The target sequence, from a Desulfovibrio cobalamin-independent synthase, N-terminal domain: MQTHILGFPSIGRHRELKLALESFWRGDTCAQTLKETAHNLQHQHWNIQQQAGLTHVATGDFSLYDRMLDTSIMLGAIPSRFAPCDRGGKDESARYFAMARGDASRNIPALEMTKWLDTNYHYLVPEIEPDAVWTPGEHPLLEATMRAAALGFSPKPAVIGPFTWLALAKGQAKADPHSP
The starting binder, an antibody Fv with a heavy chain (HC) and a light chain (LC): VH: QVQLLESGGKLVKPGGSLRLSCAASGFTISDYTMIWIRQAPGKGLEWISYIIAGNGIKIYADSLMGRFTISRDNAKNSLYLQMNSLRTEDTAVYYCARVHVEEGGYLILYDILKHWGQGTLVTVSS VL: DIVMTQSPLSLPVTPGEPASISCRSSQSFEGSIYSLLLEWYLQKPGQSPQLLIYLVSNRLSGVPDRFSGSGSGTDFTLKISRVEAEDAGVYYCMQQGLLSLTFGGGTKVEIK

Co-folded model of the target and the binder:
Amino acid sequence: MQTHILGFPSIGRHRELKLALESFWRGDTCAQTLKETAHNLQHQHWNIQQQAGLTHVATGDFSLYDRMLDTSIMLGAIPSRFAPCDRGGKDESARYFAMARGDASRNIPALEMTKWLDTNYHYLVPEIEPDAVWTPGEHPLLEATMRAAALGFSPKPAVIGPFTWLALAKGQAKADPHSP
Amino acid sequence: QVQLLESGGKLVKPGGSLRLSCAASGFTISDYTMIWIRQAPGKGLEWISYIIAGNGIKIYADSLMGRFTISRDNAKNSLYLQMNSLRTEDTAVYYCARVHVEEGGYLILYDILKHWGQGTLVTVSS
Amino acid sequence: DIVMTQSPLSLPVTPGEPASISCRSSQSFEGSIYSLLLEWYLQKPGQSPQLLIYLVSNRLSGVPDRFSGSGSGTDFTLKISRVEAEDAGVYYCMQQGLLSLTFGGGTKVEIK
Repeated sequence: MQTHILGFPSIGRHRELKLALESFWRGDTCAQTLKETAHNLQHQHWNIQQQAGLTHVATGDFSLYDRMLDTSIMLGAIPSRFAPCDRGGKDESARYFAMARGDASRNIPALEMTKWLDTNYHYLVPEIEPDAVWTPGEHPLLEATMRAAALGFSPKPAVIGPFTWLALAKGQAKADPHSP
Repeated sequence: QVQLLESGGKLVKPGGSLRLSCAASGFTISDYTMIWIRQAPGKGLEWISYIIAGNGIKIYADSLMGRFTISRDNAKNSLYLQMNSLRTEDTAVYYCARVHVEEGGYLILYDILKHWGQGTLVTVSS
Repeated sequence: DIVMTQSPLSLPVTPGEPASISCRSSQSFEGSIYSLLLEWYLQKPGQSPQLLIYLVSNRLSGVPDRFSGSGSGTDFTLKISRVEAEDAGVYYCMQQGLLSLTFGGGTKVEIK
């Protein structure tokens, strides 16, 4: 008999993550330190699930900031205003956090935050651009899934599909480039 | 007991227009993403258009070139496909389908085409 | 545009024997979420398509455990461990993109 939970909410749950993010944003710690903190938290989450008797552990439910933001990047649906934030090409964290928090040095506003349906959780609202060129981003879900398996867990990826992502997006004028 | 029933398929001359309907029962149509998919005789499946749950964003396959319009009527709990400037290559069985979204806790994890109608045949011929 | 190529186009199978159907994407999705958004459908003669497998390898509830899916990147496989008469029909893979759904050309499984 297989059992699992569908993952943990990513917002407001982990004081350790909040402190690590703030230290990283201040420049007190590097991106590698943030990554290690994230990996340790994920490992703790998988241990909790296994100790609760689940035969599978959820992967892809953890986020540095916002799970809908992670999904937007994995789908390659990045608003064009954030293109300059990835100009160096070596640090996806800069664009990720520009989308989450804005980029004051370039006068680029963040994604809007709104309430997740009938809960107290919030998410960063995807934006649909009719002429956007969408390039698939990094796949941290695959990396986390492989890492959980290497640690001896039985991972089951938690995925937000494109139809669900679109249902939570702000309406652009159109998704069809030849309609008014 | 989700049910989808397409109707309105018939013989139409090239250049003509036709409106297909899909009556939904067992669920509220605006709560789900709804899709039109067609299958030409002896051929494979081809997606046409979908309308997104709630917000009503409409997406069309590039091959339609603006000839088709998807819509829904929440009061009648029905999905529609308005087809204009019909061509012989539009001859097909037209299916409506509902995207099934499994909710785990408060997060939606799976988008699948679990529920399909029986199809309605459109024949475009002079 | 993504093209999904299935092989073989036709697959005659003796009842009780295994069957394997391949689906290949014209684009690699290795390292992206789209590598997981692959489904398998069966269309029996005179019927609407029915979902068998989603997310590469997850069986829909009620689908027999003789069906299994696997794959990554560009290459995906549906296996039937012991084909039964009721398994006859046309099998389609489908890749879900951000705004698009791409079906393979189909594989006709015939029971001999």

Residues are numbered straight along each chain as shown, not by an antibody scheme. The target belongs to an enzyme family known for making methionine without vitamin B12, and the sequence here may be only one of its domains. Keep one thing in mind throughout: the structures and the binding outcomes I describe are all computed, and nobody has measured them.

Now the site. Much of it is greasy. One helix offers F163, T164, W165, L166 and A167, and other helices bring M74, L75, L141 and L142. Loops add W134, P136, H139 and the stretch from V159 to G161. In the starting model, HC T33, I35, Y50 and V99 gather around F163, I52 lies on L166 and A167, and N55 and D111 form hydrogen bonds. From the LC, I33 and Y34 meet L75, while L98 and L99 share W134.

We change the binder step by step, always working from the best design so far. Try to guess each outcome before I give it.

The first candidate is LC I33->L, in CDR-L1. I33 packs against the target's M74, L75, H139 and V159, and its backbone hydrogen-bonds to H139. The variant is predicted to bind about as tightly as the best design so far, so we don't carry it forward. L33 keeps the backbone bond and every packing partner except V159. The likely reason is that one greasy side chain has replaced another of the same size.

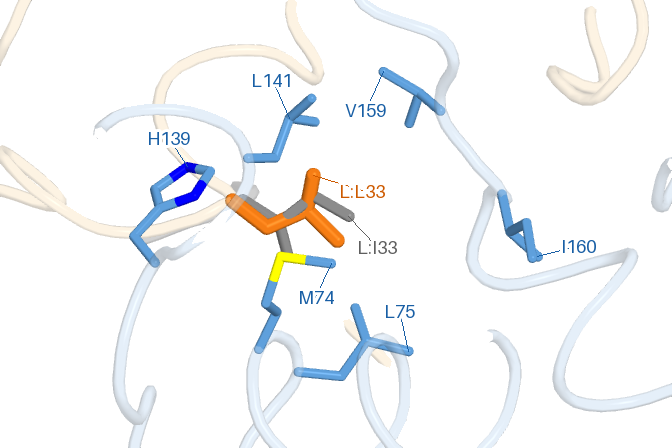
LC I33->L, with the old side chain gray, the new one orange and the target's M74, L75, H139, L141, V159 and I160 blue. Each close-up shows one of several predicted models, with close polar atoms joined by dashes; only those that persist from model to model count as bonds in the text.

Next, HC Y50->L, in CDR-H2. Y50 packs on the target's F163 and L166. Carrying this mutation, the complex appears as stable as the best so far, by prediction, and the design stays as it was. L50 keeps F163 but loses L166, while LC L98 picks up L166. Perhaps grease against F163 is enough here, with or without an aromatic ring.

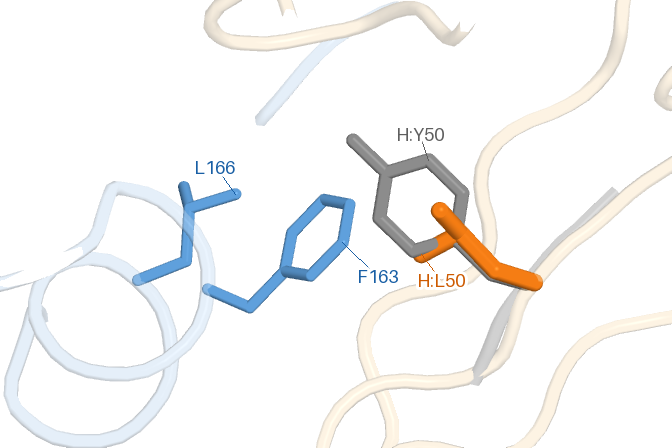
HC Y50->L beside the target's F163 and L166.

Now LC Y34->L, in CDR-L1. The Y34 side chain hydrogen-bonds to the backbone of the target's L75, and the ring packs on L75 and P136. The sequence containing this mutation is predicted to bind more loosely, and we set it aside. The model gives no reliable placement for L34, so there are no new contacts to read. A plausible reason is that leucine's side chain cannot form a hydrogen bond.

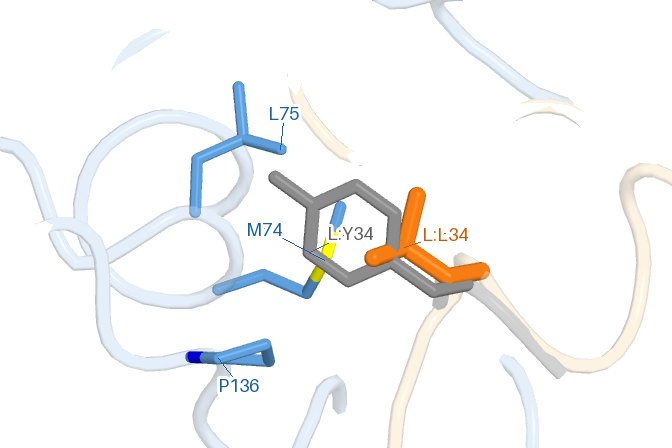
LC Y34->L beside the target's M74, L75 and P136.

Over to CDR-L3 and LC L99->Y. L99 packs on the target's W134 and L166. The predicted affinity goes up, and this candidate becomes the best design so far. Y99 keeps both partners and adds a hydrogen bond to W134. A larger aromatic side chain that can also hydrogen-bond probably suits a tryptophan neighbor better than leucine does.

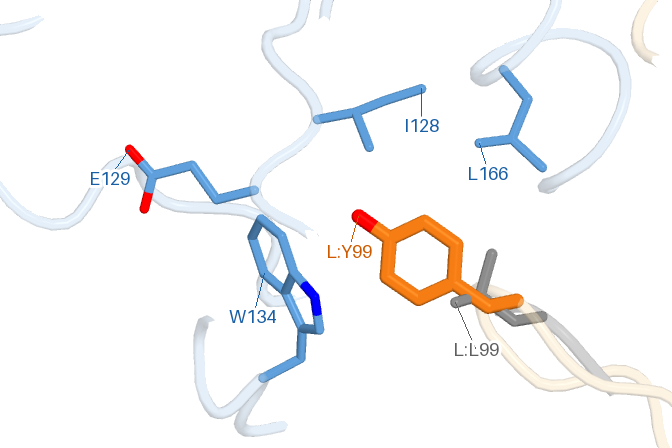
LC L99->Y beside the target's I128, E129, W134 and L166.

With Y99 in place, we try HC I52->K in CDR-H2. I52 sits on the target's L166 and A167. For this mutant, predicted binding is greatly diminished, and the best design so far stands. K52 has no trustworthy position in the model. The likely trouble is a positive charge placed where the neighbors are greasy.

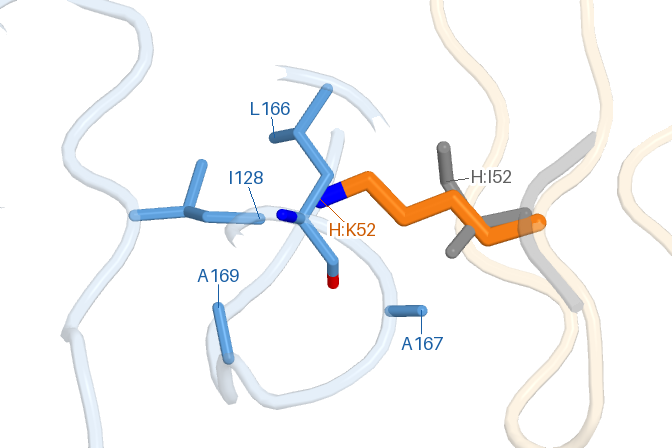
HC I52->K, laid onto the earlier design's pose, with the target's I128, L166, A167 and A169.

Next is HC D111->W, in CDR-H3. D111 packs on the target's F163 and T164, and its side chain hydrogen-bonds to T164, both to the backbone and to the side chain. The variant is predicted to bind far less tightly than the best so far, and it is dropped. W111 cannot be placed with confidence. Tryptophan is much bulkier and lacks the carboxylate, which probably costs those hydrogen bonds.

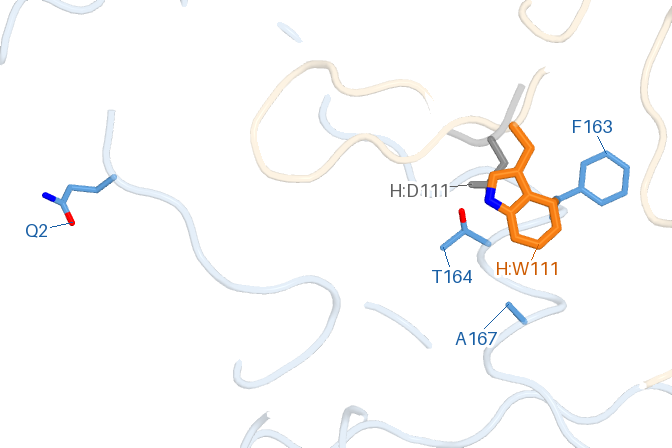
HC D111->W beside the target's Q2, F163, T164 and A167.

Back in CDR-H2, HC N55->L. The N55 side chain hydrogen-bonds to the backbone of the target's L166 and A169. Carrying this mutation, the complex appears less stable in the prediction, so N55 stays. L55 makes no lasting contact, and LC Y34 also loses P136. Leucine has no polar group to replace the amide, which likely explains the loss.

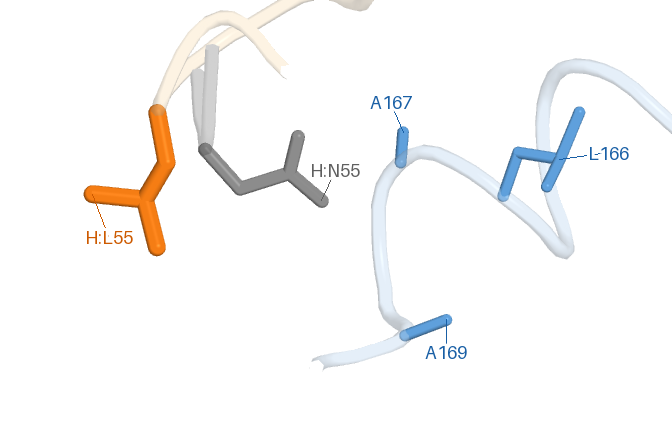
HC N55->L beside the target's L166, A167 and A169.

Now LC L98->R, in CDR-L3. L98 packs on the target's L75, W134 and W165. The sequence containing this mutation is predicted to bind far more loosely, and we leave it behind. The model cannot settle where R98 goes. As with the lysine at HC 52, a charged side chain is probably a poor fit among greasy neighbors.

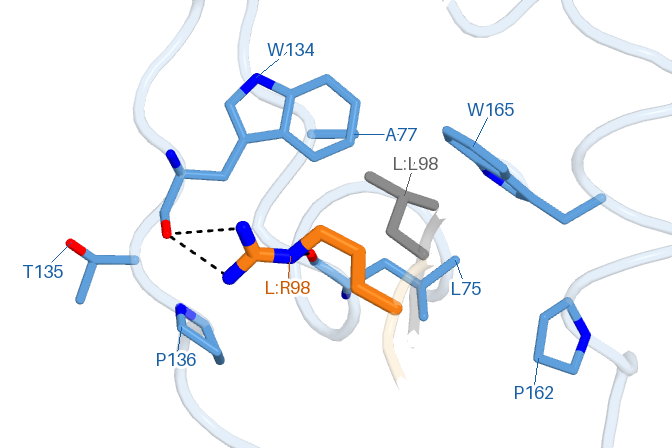
LC L98->R beside the target's L75, A77, W134, T135, P136, P162 and W165.

The next candidate carries three mutations: HC V99->P and L109->F, both in CDR-H3, and LC Y99->F. V99 packs on the target's F163. L109 packs on I5 and shares backbone hydrogen bonds with V159 and G161. Y99 has its hydrogen bond to W134 and packs on W134 and L166. Predicted affinity goes up again, and all three are carried forward.

P99 still meets F163. F109 keeps its backbone bonds, adds one to T164, and now packs on I5, I160 and T164. F99 gives up the hydrogen bond but packs on I128, W134, L166 and A173. Broader aromatic packing may be what helps, though the trial can't say which mutation earns the gain.

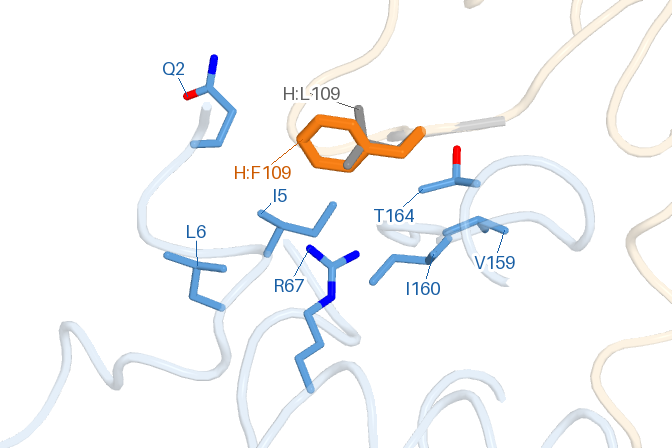
HC L109->F beside the target's Q2, I5, L6, R67, V159, I160 and T164.

From this new best, we test LC S35->T in CDR-L1. S35 only grazes the target's L142. Mutant S35->T: predicted binding is preserved, and the design is unchanged. T35 makes no steady contact at all. Both residues are small and polar, and with so little contact to lose, a flat result is no surprise.

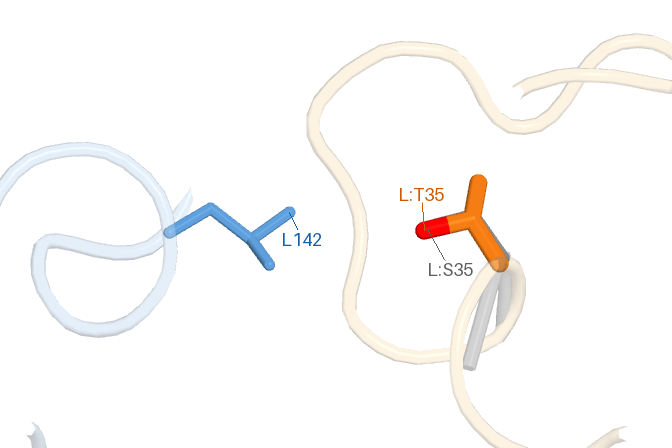
LC S35->T beside the target's L142.

Another triple: HC Y106->F, LC Y34->S and LC L98->G. Y106 just reaches the target's H4. Y34 hydrogen-bonds to L75's backbone and packs on L75 and P136. L98 packs on L75, W165 and L166. This variant is predicted to bind less tightly than the best so far, and none of the three is kept.

F106 now packs on A58, but S34 touches nothing steadily and G98 only brushes P162. The two LC mutations remove large side chains, a likely cost, though the trial does not divide the blame.

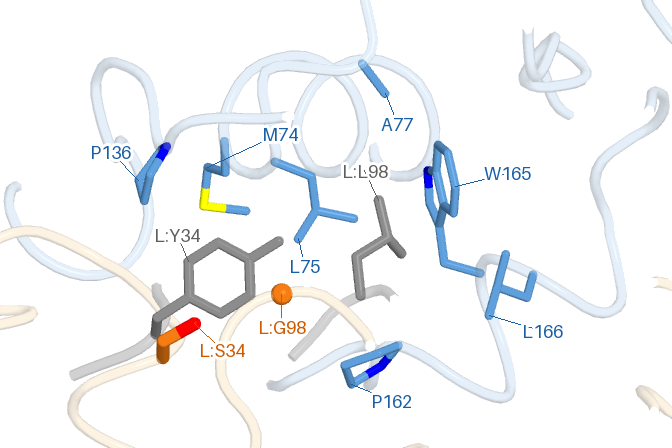
LC L98->G and Y34->S beside the target's M74, L75, A77, P136, P162, W165 and L166.

Next, HC I59->F, in CDR-H2. I59 packs on the target's L166 and A173. Carrying this mutation, the complex appears as stable as the best so far, again by prediction, and I59 stays. F59 packs on the same two residues. The extra size finds no new partner, which may be why nothing moves.

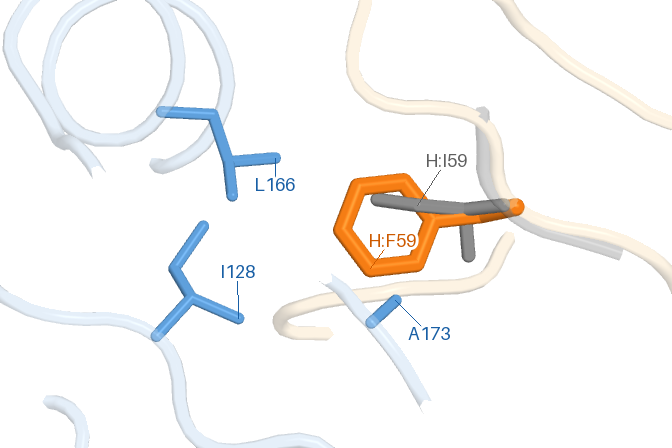
HC I59->F beside the target's I128, L166 and A173.

Now LC S32->R, in CDR-L1. S32 sits lightly against the target's P136, G137, H139 and L142. The sequence containing this mutation is predicted to bind more loosely, so it goes no further. R32 keeps only a faint touch on H139. Elsewhere, LC Y34 loses its hydrogen bond to L75's backbone, and HC F109 loses its backbone bond to T164. A long, charged side chain may simply sit badly where a small one fitted.

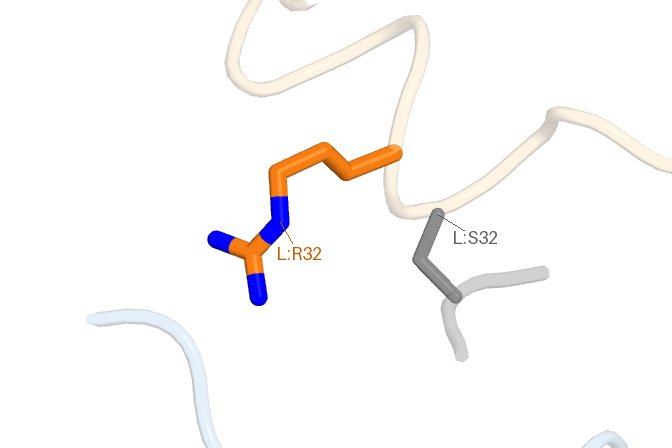
LC S32->R, with the old binder laid onto the new pose; no target residue is close enough to be drawn.

HC Y106 returns, this time alone, as Y106->S in CDR-H3. Y106 makes only slight contact with the target's H4. The predicted affinity is flat, and the best design so far holds. S106 has no steady contact. The tyrosine was contributing little in this model, so little seems to be lost.

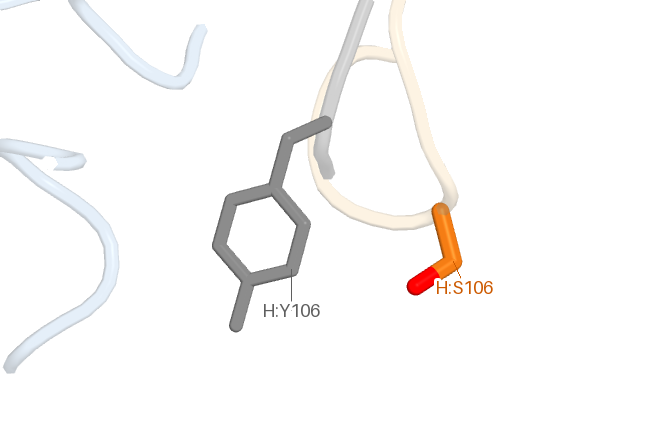
HC Y106->S, with the old binder laid onto the new pose; no target residue is close enough to be drawn.

Next, LC L36->F, in CDR-L1. L36 packs on the target's L141 and L142. For this mutant, predicted binding is preserved, and L36 stays. F36 keeps both leucines and adds H139, while HC Y50 loses L166. The contacts don't clearly explain the tie, though the gain and the loss may offset each other.

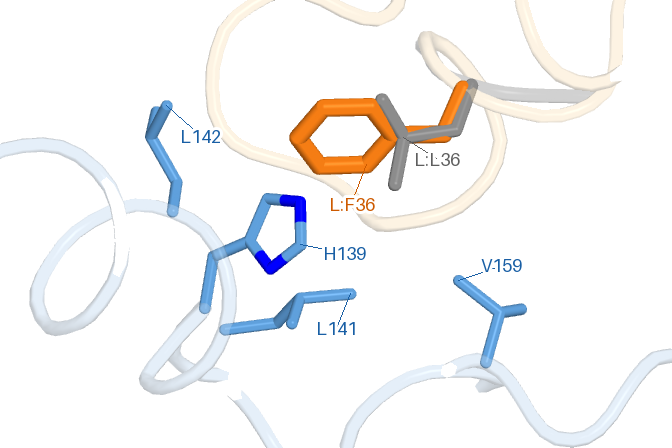
LC L36->F beside the target's H139, L141, L142 and V159.

One position along, LC L37->F. L37 packs on the target's P162. The variant is predicted to bind more tightly than the best so far, and it is carried forward. F37 keeps P162 and adds L75 and G161. HC Y110 also gains P162 and LC I33 gains V159, while HC Y50 loses L166 and LC L98 loses L75. The larger aromatic side chain probably covers more of this greasy patch.

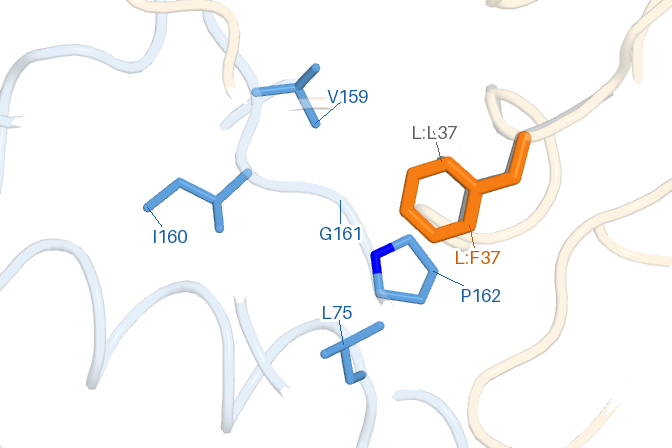
LC L37->F beside the target's L75, V159, I160, G161 and P162.

That is the overall best design. It differs from the start by HC V99->P and L109->F, and by LC L37->F and L99->F, and it is predicted to bind far better than the start.
The final binder: VH: QVQLLESGGKLVKPGGSLRLSCAASGFTISDYTMIWIRQAPGKGLEWISYIIAGNGIKIYADSLMGRFTISRDNAKNSLYLQMNSLRTEDTAVYYCARPHVEEGGYLIFYDILKHWGQGTLVTVSS VL: DIVMTQSPLSLPVTPGEPASISCRSSQSFEGSIYSLFLEWYLQKPGQSPQLLIYLVSNRLSGVPDRFSGSGSGTDFTLKISRVEAEDAGVYYCMQQGLFSLTFGGGTKVEIK

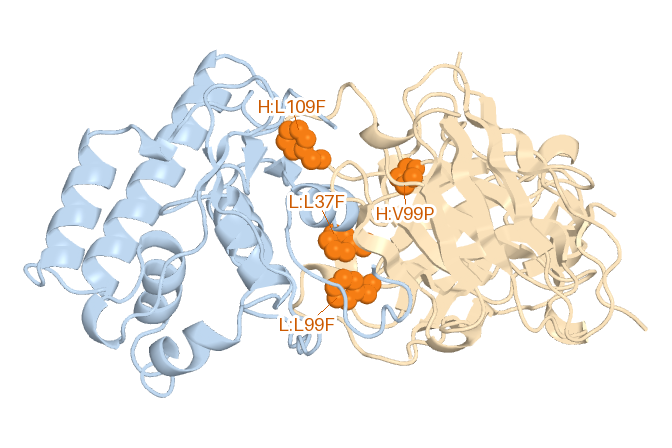
The whole final complex, target pale blue and binder pale orange, with the side chains that differ from the start as orange spheres.

So what does this target want from a binder, as far as the predictions go? They favor greasy side chains over its greasy surface, with aromatics at chosen places. At LC 37, phenylalanine beats leucine over P162. At LC 99, tyrosine beats leucine beside W134; phenylalanine also sits in the final design, but it arrived with HC P99 and F109, so none of those three has been proven alone.

The predictions also favor keeping a few polar anchors: HC N55 on the backbone of L166 and A169, HC D111 on T164, and LC Y34 on the backbone of L75. Replacing N55 or Y34 with leucine, or D111 with tryptophan, is predicted to hurt.

Avoid positive charge at HC 52 and LC 98, where isoleucine and leucine suit the greasy neighbors, and avoid arginine at LC 32, where a small serine does better. Glycine at LC 98 also looks unwise, but it was only tried alongside other changes.

Other positions are forgiving of the swaps tried: HC 50, 59 and 106, and LC 33, 35 and 36. Even there, keep some doubt. HC Y106 packs on the target's F8 and A58 in the final model, and its serine swap was tested before LC F37 came in.